Biochemist: The target is an XRE family transcriptional regulator from Clostridium, possibly just one domain of it: MNNKIREFIKDKGLKASDVIKETGLSKSYFYDVMNCNSIPSLTNARKISSTIGVTLDELFPNKKKGE

The starting binder is a nanobody, numbered sequentially along its chain: QVQLQESGGGLVQAGGSLRLSCAASERTDSIKAMGWFRQGPGKEREFAAAIWLSDGSTYYADSVKGRFTISRDNDKNTVYLQMNSLKPDDTAVYYCAATNIAIRSLYNEAKYYAYWGQGTQVTVSS

Backbone model:
């Protein structure tokens, strides 16, 4: 599942370390999610999106139909 | 789109008290914190106080600790700044601000506040 976590962190001038701390997620898990090596639960995806201040749909955009 | 409207500014004697209010134009769950910044004559804008809407946690600049109190109403659309023991150095335009970023360590960073009021003048006479 593609995501925009890295882009939003960069565009908002945030540090990944601050986001990780505030979400309460482990560093390794957070990077696995950000690098598309793990698919987060809905609960964890919502923690990340609310911390960064974006909607879940913005953070994990839907795949286009038939692709 | 959140719009913020301040009220309660004015002229007050040194040692006096004043209460500022800031009302958000819409209910929105995306707002994580609200706060107050101020800008005195010839000075840069500085942080005064903030409140986290999820748990009511408060943060204050050292220059106002013990004299100012930030609070919120029960439905979280309005925050208040109670300013006691006012000094002439407290003279400033006071701005209400709000952020949708849920990173508590950024509470005093104006650039992470997305929504701003127009400001209300507070003048403290000697």
């Amino acid at each position: 599942m593609n995501n925009k976590i890295r882009e939003f962190i960069k565009d908002k001038g945030l540090k990944a370390s601050d986001v990780i701390k505030e979400t309460g997620l482990s560093k390794s898990y957070f990077y696995d999610v950000m690098n598309c090596n793990s698919i987060p639960s809905l609960t964890n995806a919502r923690k990340i999106s609310s911390t960064i201040g974006v909607t879940l749909d913005e953070l994990f955009p839907n795949k286009k139909k038939g692709e | 789109q959140v719009q913020l409207q301040e009220s309660g500014g004015g002229l007050v004697q040194a040692g006096g008290s004043l209460r500022l209010s800031c009302a958000a134009s819409e209910r929105t769950d995306s707002i994580k914190a609200m706060g107050w910044f101020r800008q005195g004559p010839g000075k840069e804008r500085e942080f005064a106080a903030a409140i986290w809407l999820s748990d009511g946690s408060t943060y204050y600049a050292d220059s106002v600790k013990g004299r100012f109190t930030i609070s919120r109403d029960n439905d979280k659309n309005t925050v208040y700044l109670q300013m006691n023991s006012l000094k002439p150095d407290d003279t400033a335009v006071y701005y209400c601000a709000a952020t949708n970023i849920a990173i508590r360590s950024l509470y005093n960073e104006a650039k992470y506040y997305a929504y701003w009021g127009q400001g209300t003048q507070v003048t403290v006479s000697s």

Structural biologist: All the structures and binding effects we discuss are inferred by computation, not observed.

Biochemist: Relative to the starting nanobody, is Lys32→Gln/Asn100→Asp/Ala102→Ser/Tyr112→Phe a tighter or a looser binder?

Structural biologist: Looser, by prediction. Originally, Lys32 in CDR1 rests against target Ser50. In CDR3, Asn100, Ala102 and Tyr112 hydrogen-bond to the backbone of target Gly53, Thr51 and Gly13, respectively. This candidate cannot be placed reliably, so its new contacts are unknown and no single change can be blamed.

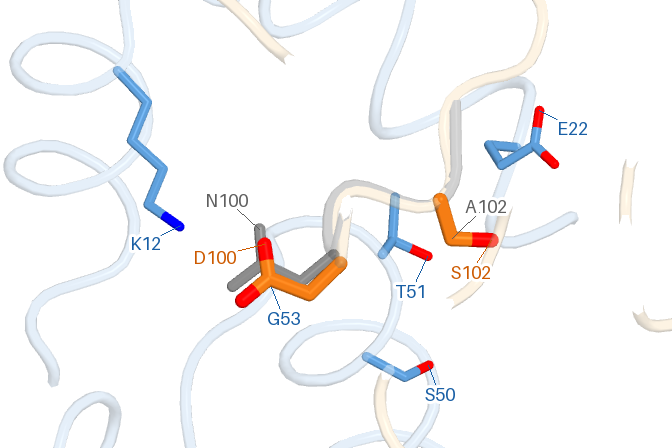
Ala102→Ser and Asn100→Asp near target Ser50, Thr51 and Gly53, with old side chains gray, new ones orange and target residues blue. Each close-up shows one of several predicted models, with close polar atoms joined by dashes; the text follows the consensus of the predictions, so the two can differ.

Biochemist: Would Asn100→Pro/Arg104→Glu/Ser105→Glu/Tyr112→Ser, all in CDR3, compromise the binder's hold?

Structural biologist: Yes, severely, the prediction says. Binder Arg104 forms a salt bridge with target Glu22, and Ser105 grazes target Asp18. Glutamates there would put negative charge beside acidic residues, so repulsion is plausible. But no dependable pose emerges, and the proline or the lost aromatic ring could also matter.

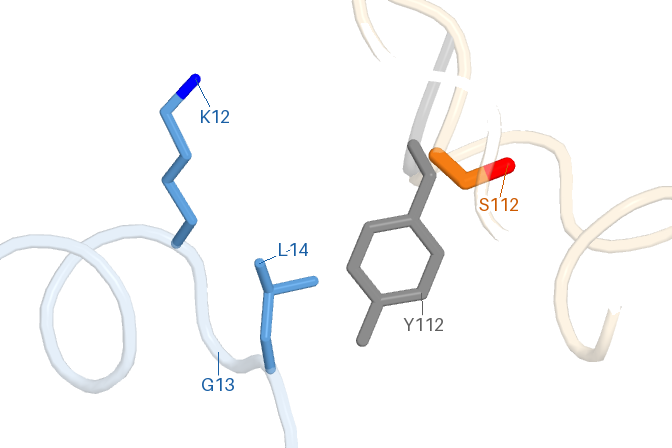
Tyr112→Ser near target Lys12, Gly13 and Leu14, with the variant laid onto the earlier design's pose.

Biochemist: How would Lys32→Tyr alone affect the interaction?

Structural biologist: It is predicted to weaken it. The flexible lysine lies against target Ser50, and a rigid ring may fit there less easily, or the charge may be missed. The tyrosine's position is too uncertain to tell.

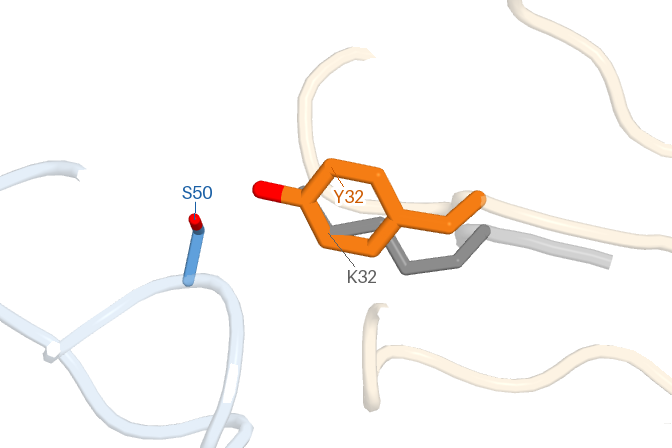
Lys32→Tyr beside target Ser50.

Biochemist: Is Lys32→Leu/Ile103→Thr/Ser105→Gln/Tyr112→Thr expected to increase affinity?

Structural biologist: No, a large decrease is expected, with no trustworthy binding arrangement. Ile103, in CDR3, nestles among target Leu14, Asp18, Val19 and Thr51, while binder Tyr112 also covers that leucine. Smaller, more polar threonines would probably leave this largely hydrophobic patch poorly covered, though the changes are not separated here.

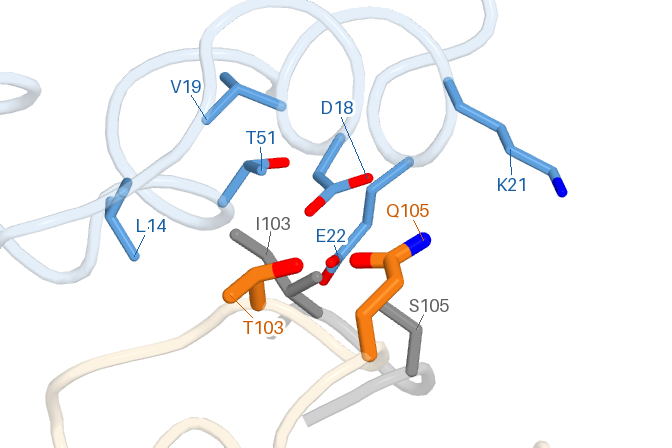
Ile103→Thr and Ser105→Gln near target Leu14, Asp18, Val19, Glu22 and Thr51.

Biochemist: Does Lys32→Tyr/Asn100→Gly/Ala102→Tyr/Leu106→Phe strengthen the hold?

Structural biologist: No, predicted binding gets weaker, and the pose is unresolved. Binder Ala102 sits close against target Thr51, where tyrosine might crowd the backbone hydrogen bond. Leu106, in CDR3, only brushes target Leu14. Since Lys32→Tyr is unfavorable alone, we learn little about the accompanying changes.

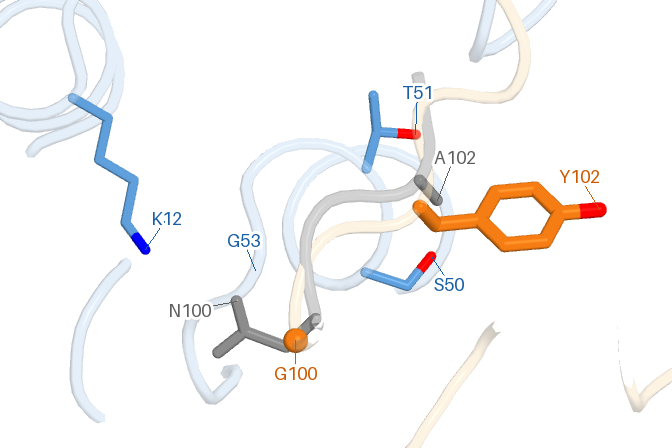
Ala102→Tyr and Asn100→Gly near target Ser50, Thr51 and Gly53.

Biochemist: Is Tyr112→Phe by itself tighter or looser than the running best?

Structural biologist: Neither; predicted affinity is about the same. Removing the hydroxyl removes the hydrogen bond to target Gly13, but the ring still lies against Gly13 and Leu14. The backbone hydrogen bond between binder Arg104 and target Glu22 also disappears. I infer that the ring matters more than its hydroxyl. The starting design remains the running best.

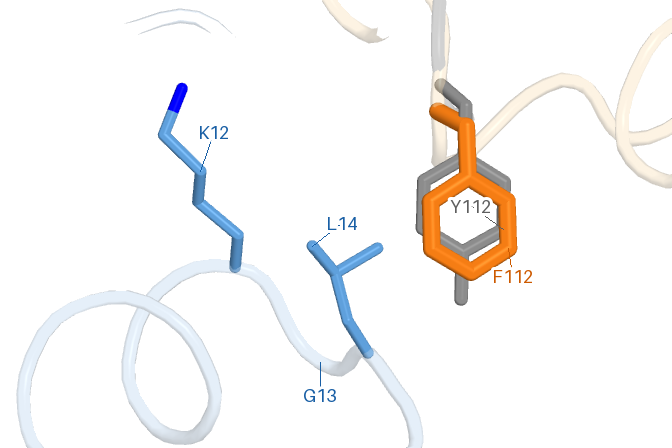
Tyr112→Phe beside target Lys12, Gly13 and Leu14.

Biochemist: Would Asn100→Phe/Ile101→Gln/Ser105→Thr/Leu106→Ser loosen the binder's grip?

Structural biologist: Yes, greatly, according to the prediction. Binder Ile101, in CDR3, leans on target Leu14, and Leu106 lightly touches it. Making both polar could deprive that leucine of nonpolar partners, while phenylalanine cannot reproduce the side-chain hydrogen bonding of Asn100. Without a credible pose, these remain possibilities.

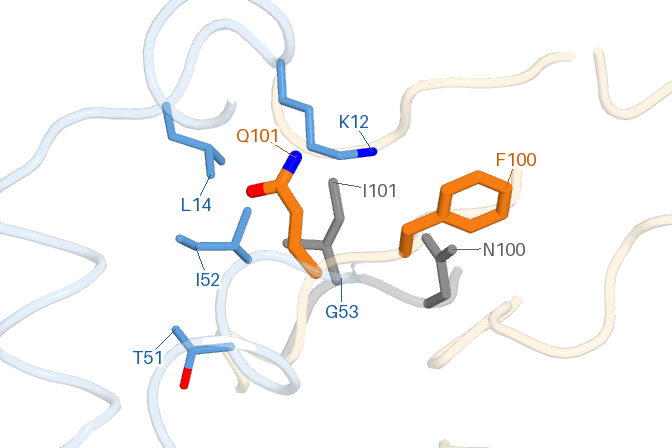
Ile101→Gln and Asn100→Phe near target Leu14, Thr51, Ile52 and Gly53.

Biochemist: What would Asn100→Glu/Ile101→Leu/Glu109→Arg/Tyr112→Phe do to the interaction?

Structural biologist: It is expected to weaken it. Leucine keeps binder position 101 hydrophobic but alters the shape presented to target Leu14. Glu109, also in CDR3, has no lasting target contact, and Tyr112→Phe is neutral alone. The candidate's placement is uncertain, and the old contacts don't identify the cause.

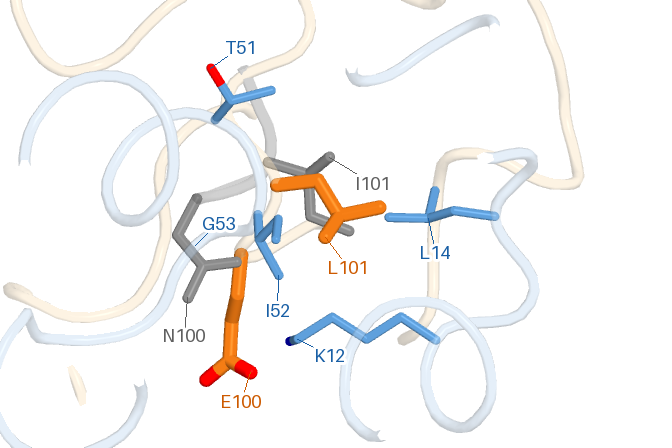
Ile101→Leu and Asn100→Glu near target Lys12, Leu14, Ile52 and Gly53.

Biochemist: Should we expect Asn100→His to raise affinity?

Structural biologist: No, a decrease is expected. The asparagine touches target Gly53 and hydrogen-bonds to its backbone. Histidine's ring may suit that spot less well, but no reliable complex emerges, so this doesn't establish that the hydrogen bond is needed.

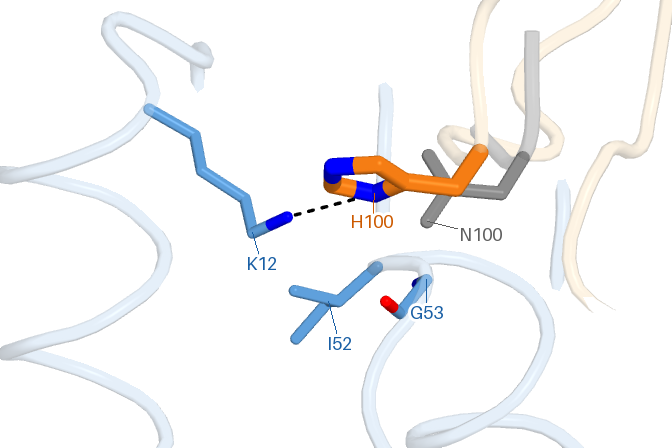
Asn100→His near target Lys12, Ile52 and Gly53.

Biochemist: Does Ala102→Gly strengthen the hold on the target?

Structural biologist: Yes, predicted binding is far stronger, and this becomes the running best. Glycine keeps the backbone-to-backbone hydrogen bond with target Thr51 and gives up alanine's packing against it. Lost contact doesn't itself explain a gain. Perhaps the methyl group crowds the target, or glycine's wider range of backbone angles lets CDR3 settle more comfortably.

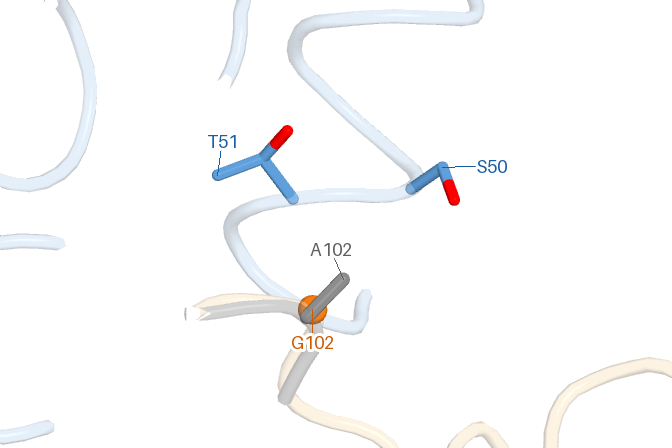
Ala102→Gly beside target Ser50 and Thr51.

Biochemist: With Gly102 carried forward, is Ile103→Val a tighter or a looser binder?

Structural biologist: Looser, in the prediction. Isoleucine fits against target Leu14, Asp18, Val19 and Thr51. Valine, one carbon smaller, loses Leu14 and Val19 and only skims Asp18, Glu22 and Thr51. Being hydrophobic is apparently not enough; the side chain must also reach the target's nonpolar residues.

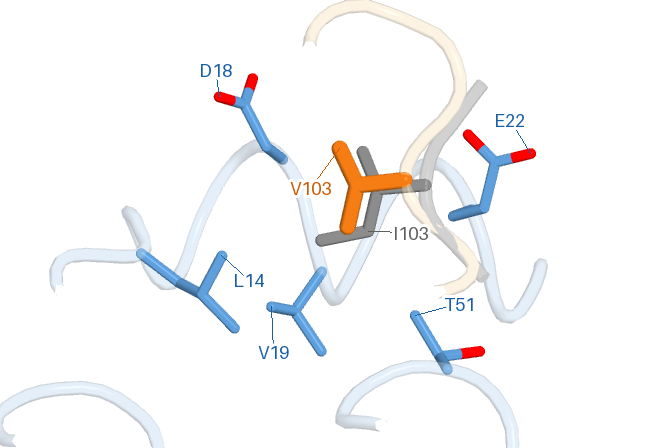
Ile103→Val among target Leu14, Asp18, Val19, Glu22 and Thr51.

Biochemist: Would Asn100→Glu on its own compromise the hold of the running best?

Structural biologist: Unlikely; the hold is predicted to tighten, so Glu100 joins Gly102 in the running best. The hydrogen bond to target Gly53 disappears, leaving only glancing contact with Ser50 and Gly53. The contacts don't explain the gain, but they suggest that bond is dispensable here. This same change appeared in a weaker combination with Ala102 still present, so a group's result is no verdict on each member.

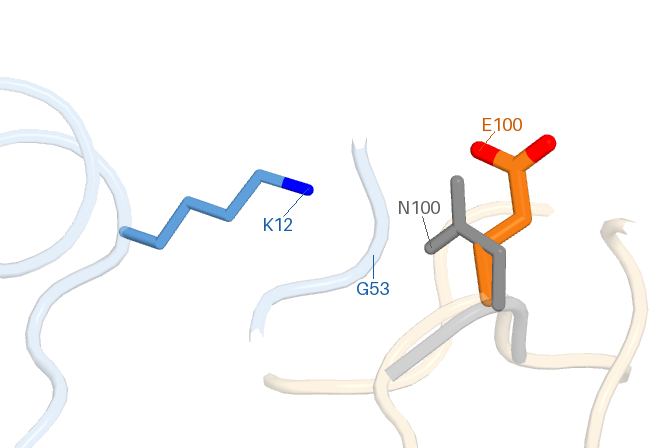
Asn100→Glu near target Lys12 and Gly53.

Biochemist: How would Lys32→Met/Gly102→Arg/Ile103→Pro/Leu106→Arg alter the interaction?

Structural biologist: It would weaken it sharply, by prediction, leaving no well-defined pose. In the running best, Gly102 bonds to the backbone of target Thr51, and Ile103 contacts target Leu14, Asp18, Val19, Glu22 and Thr51. Arginine adds bulk where glycine is favored, while proline constrains the loop and lacks isoleucine's reach. Either could contribute, as could the other changes.

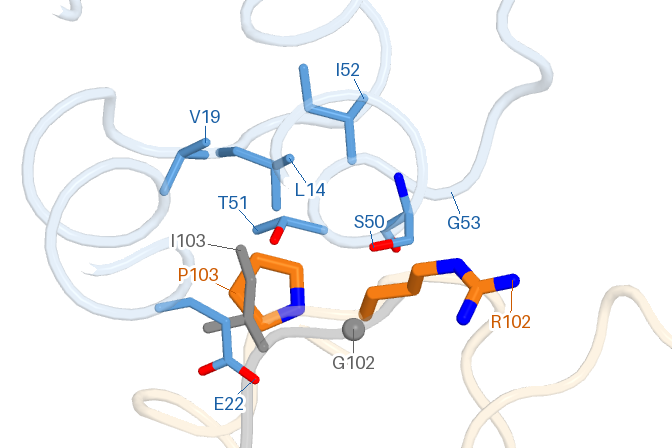
Ile103→Pro and Gly102→Arg near target Leu14, Val19, Glu22, Ser50 and Thr51.

Biochemist: Is an increase in affinity expected from Gly102→Tyr/Ile103→Thr/Arg104→Ile/Tyr112→Ile?

Structural biologist: No, a steep drop is expected. Isoleucine at binder position 104 cannot keep the salt bridge to target Glu22. The candidate also replaces the ring over target Leu14, shrinks Ile103 and puts a large side chain beside target Thr51. With its placement unclear, I can't apportion the loss.

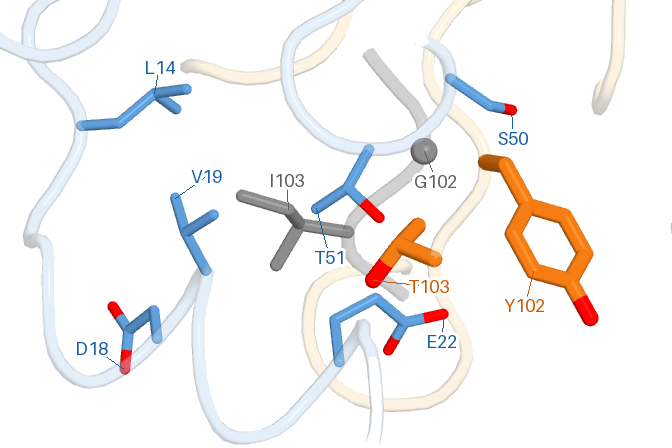
Ile103→Thr and Gly102→Tyr near target Leu14, Asp18, Val19, Ser50 and Thr51.

Biochemist: Does Ile103→Lys give the binder a stronger grip?

Structural biologist: No, modelled binding gets much weaker, and no convincing pose is found. Target Asp18 and Glu22 might seem inviting to a lysine, but the isoleucine also covers target Leu14 and Val19. Putting a charge against those nonpolar side chains probably costs more than the nearby acids can repay.

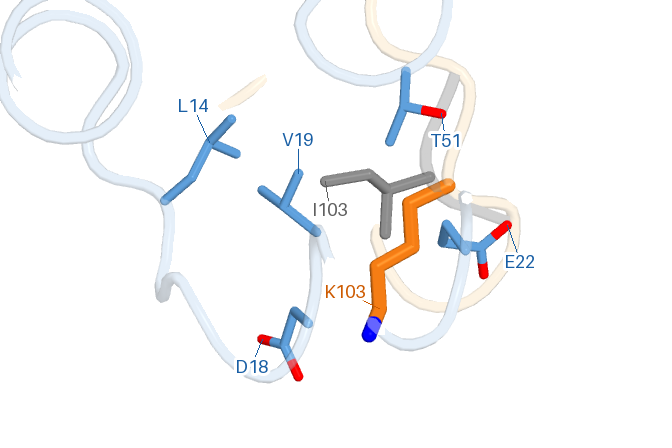
Ile103→Lys among target Leu14, Asp18, Val19, Glu22 and Thr51.

Biochemist: Compared with the running best, is Ile103→Thr alone tighter or looser?

Structural biologist: Far looser, the prediction says. Threonine stays against target Asp18 and makes hydrogen bonds to the backbone of target Thr51, and binder Gly102 gains a backbone bond to target Ser50. Yet contact with target Leu14, Val19 and Glu22 is gone. The added hydrogen bonds apparently cannot replace hydrophobic packing. Valine is similar in size and costs less, which suggests that polarity adds to the penalty.

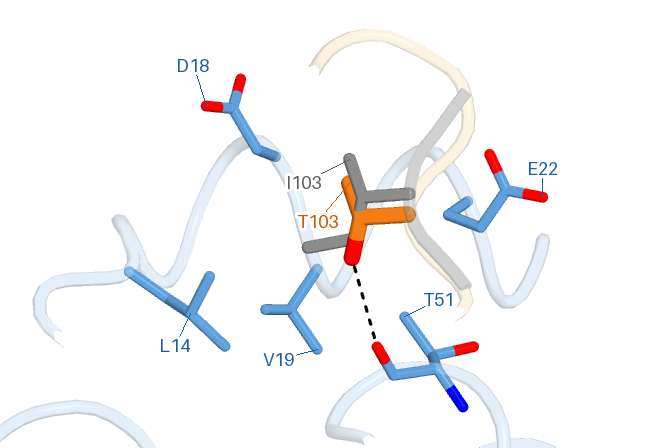
Ile103→Thr among target Leu14, Asp18, Val19, Glu22 and Thr51.

Biochemist: Would Ser57→Asn/Arg104→His/Leu106→Tyr/Ala110→Gly compromise the hold?

Structural biologist: Unlikely; a tighter hold is predicted, making this the running best. Binder Leu106 only grazes target Leu14 and Asp18, whereas Tyr106 lies against both and hydrogen-bonds to Asp18 and the backbone of target Lys15. Binder His104 trades the salt bridge with target Glu22 for a hydrogen bond and packing, while keeping the backbone bond. Binder positions 57, in CDR2, and 110, in CDR3, make no persistent target contact before or after. Tyrosine's nonpolar ring and polar tip seem well suited to this mixed surface, but no candidate isolates its contribution.

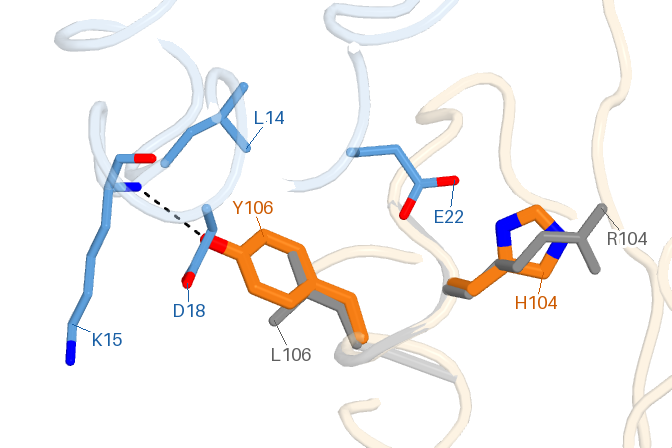
Leu106→Tyr and Arg104→His near target Leu14, Lys15, Asp18 and Glu22.

Biochemist: Which design comes out best overall?

Structural biologist: That one, carrying Ser57→Asn/Asn100→Glu/Ala102→Gly/Arg104→His/Leu106→Tyr/Ala110→Gly. It is predicted to bind far better than the starting nanobody, and its interface is modelled with confidence.

Its sequence is: QVQLQESGGGLVQAGGSLRLSCAASERTDSIKAMGWFRQGPGKEREFAAAIWLSDGNTYYADSVKGRFTISRDNDKNTVYLQMNSLKPDDTAVYYCAATEIGIHSYYNEGKYYAYWGQGTQVTVSS

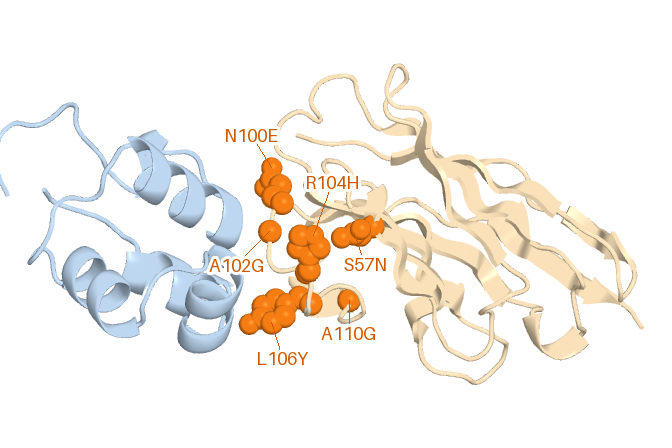
The whole final complex, with the target pale blue, the binder pale orange and side chains that differ from the start shown as orange spheres.

Biochemist: So what does this target want from a binder?

Structural biologist: The predictions favor a CDR3 that surrounds target Leu14 with nonpolar surface and hydrogen-bonds around the edges. Binder Ile101, Ile103, Tyr106 and Tyr112 all meet that leucine. Position 103 has the clearest requirement: a hydrophobic side chain long enough to reach target Val19 too. Position 102 does best as glycine, with its backbone bonded to target Thr51.

Around that core, the favored design has tyrosine at 106 bonding to target Lys15 and Asp18, and a hydrogen-bonding partner for target Glu22 at 104, where histidine serves without a salt bridge. At 112, tyrosine and phenylalanine fare alike. Lys32 stays against target Ser50, and glutamate is preferred at 100, although it is not among the main contacts.

The predictions argue against shortening Ile103 or making it polar or charged, against tyrosine at 32 and against histidine at 100. Bulk at 102, acids at 104 and 105, and losing the ring at 112 also look unfavorable, though those appear only in combinations. Above all, they favor keeping target Leu14 and Val19 covered over gaining hydrogen bonds at their expense.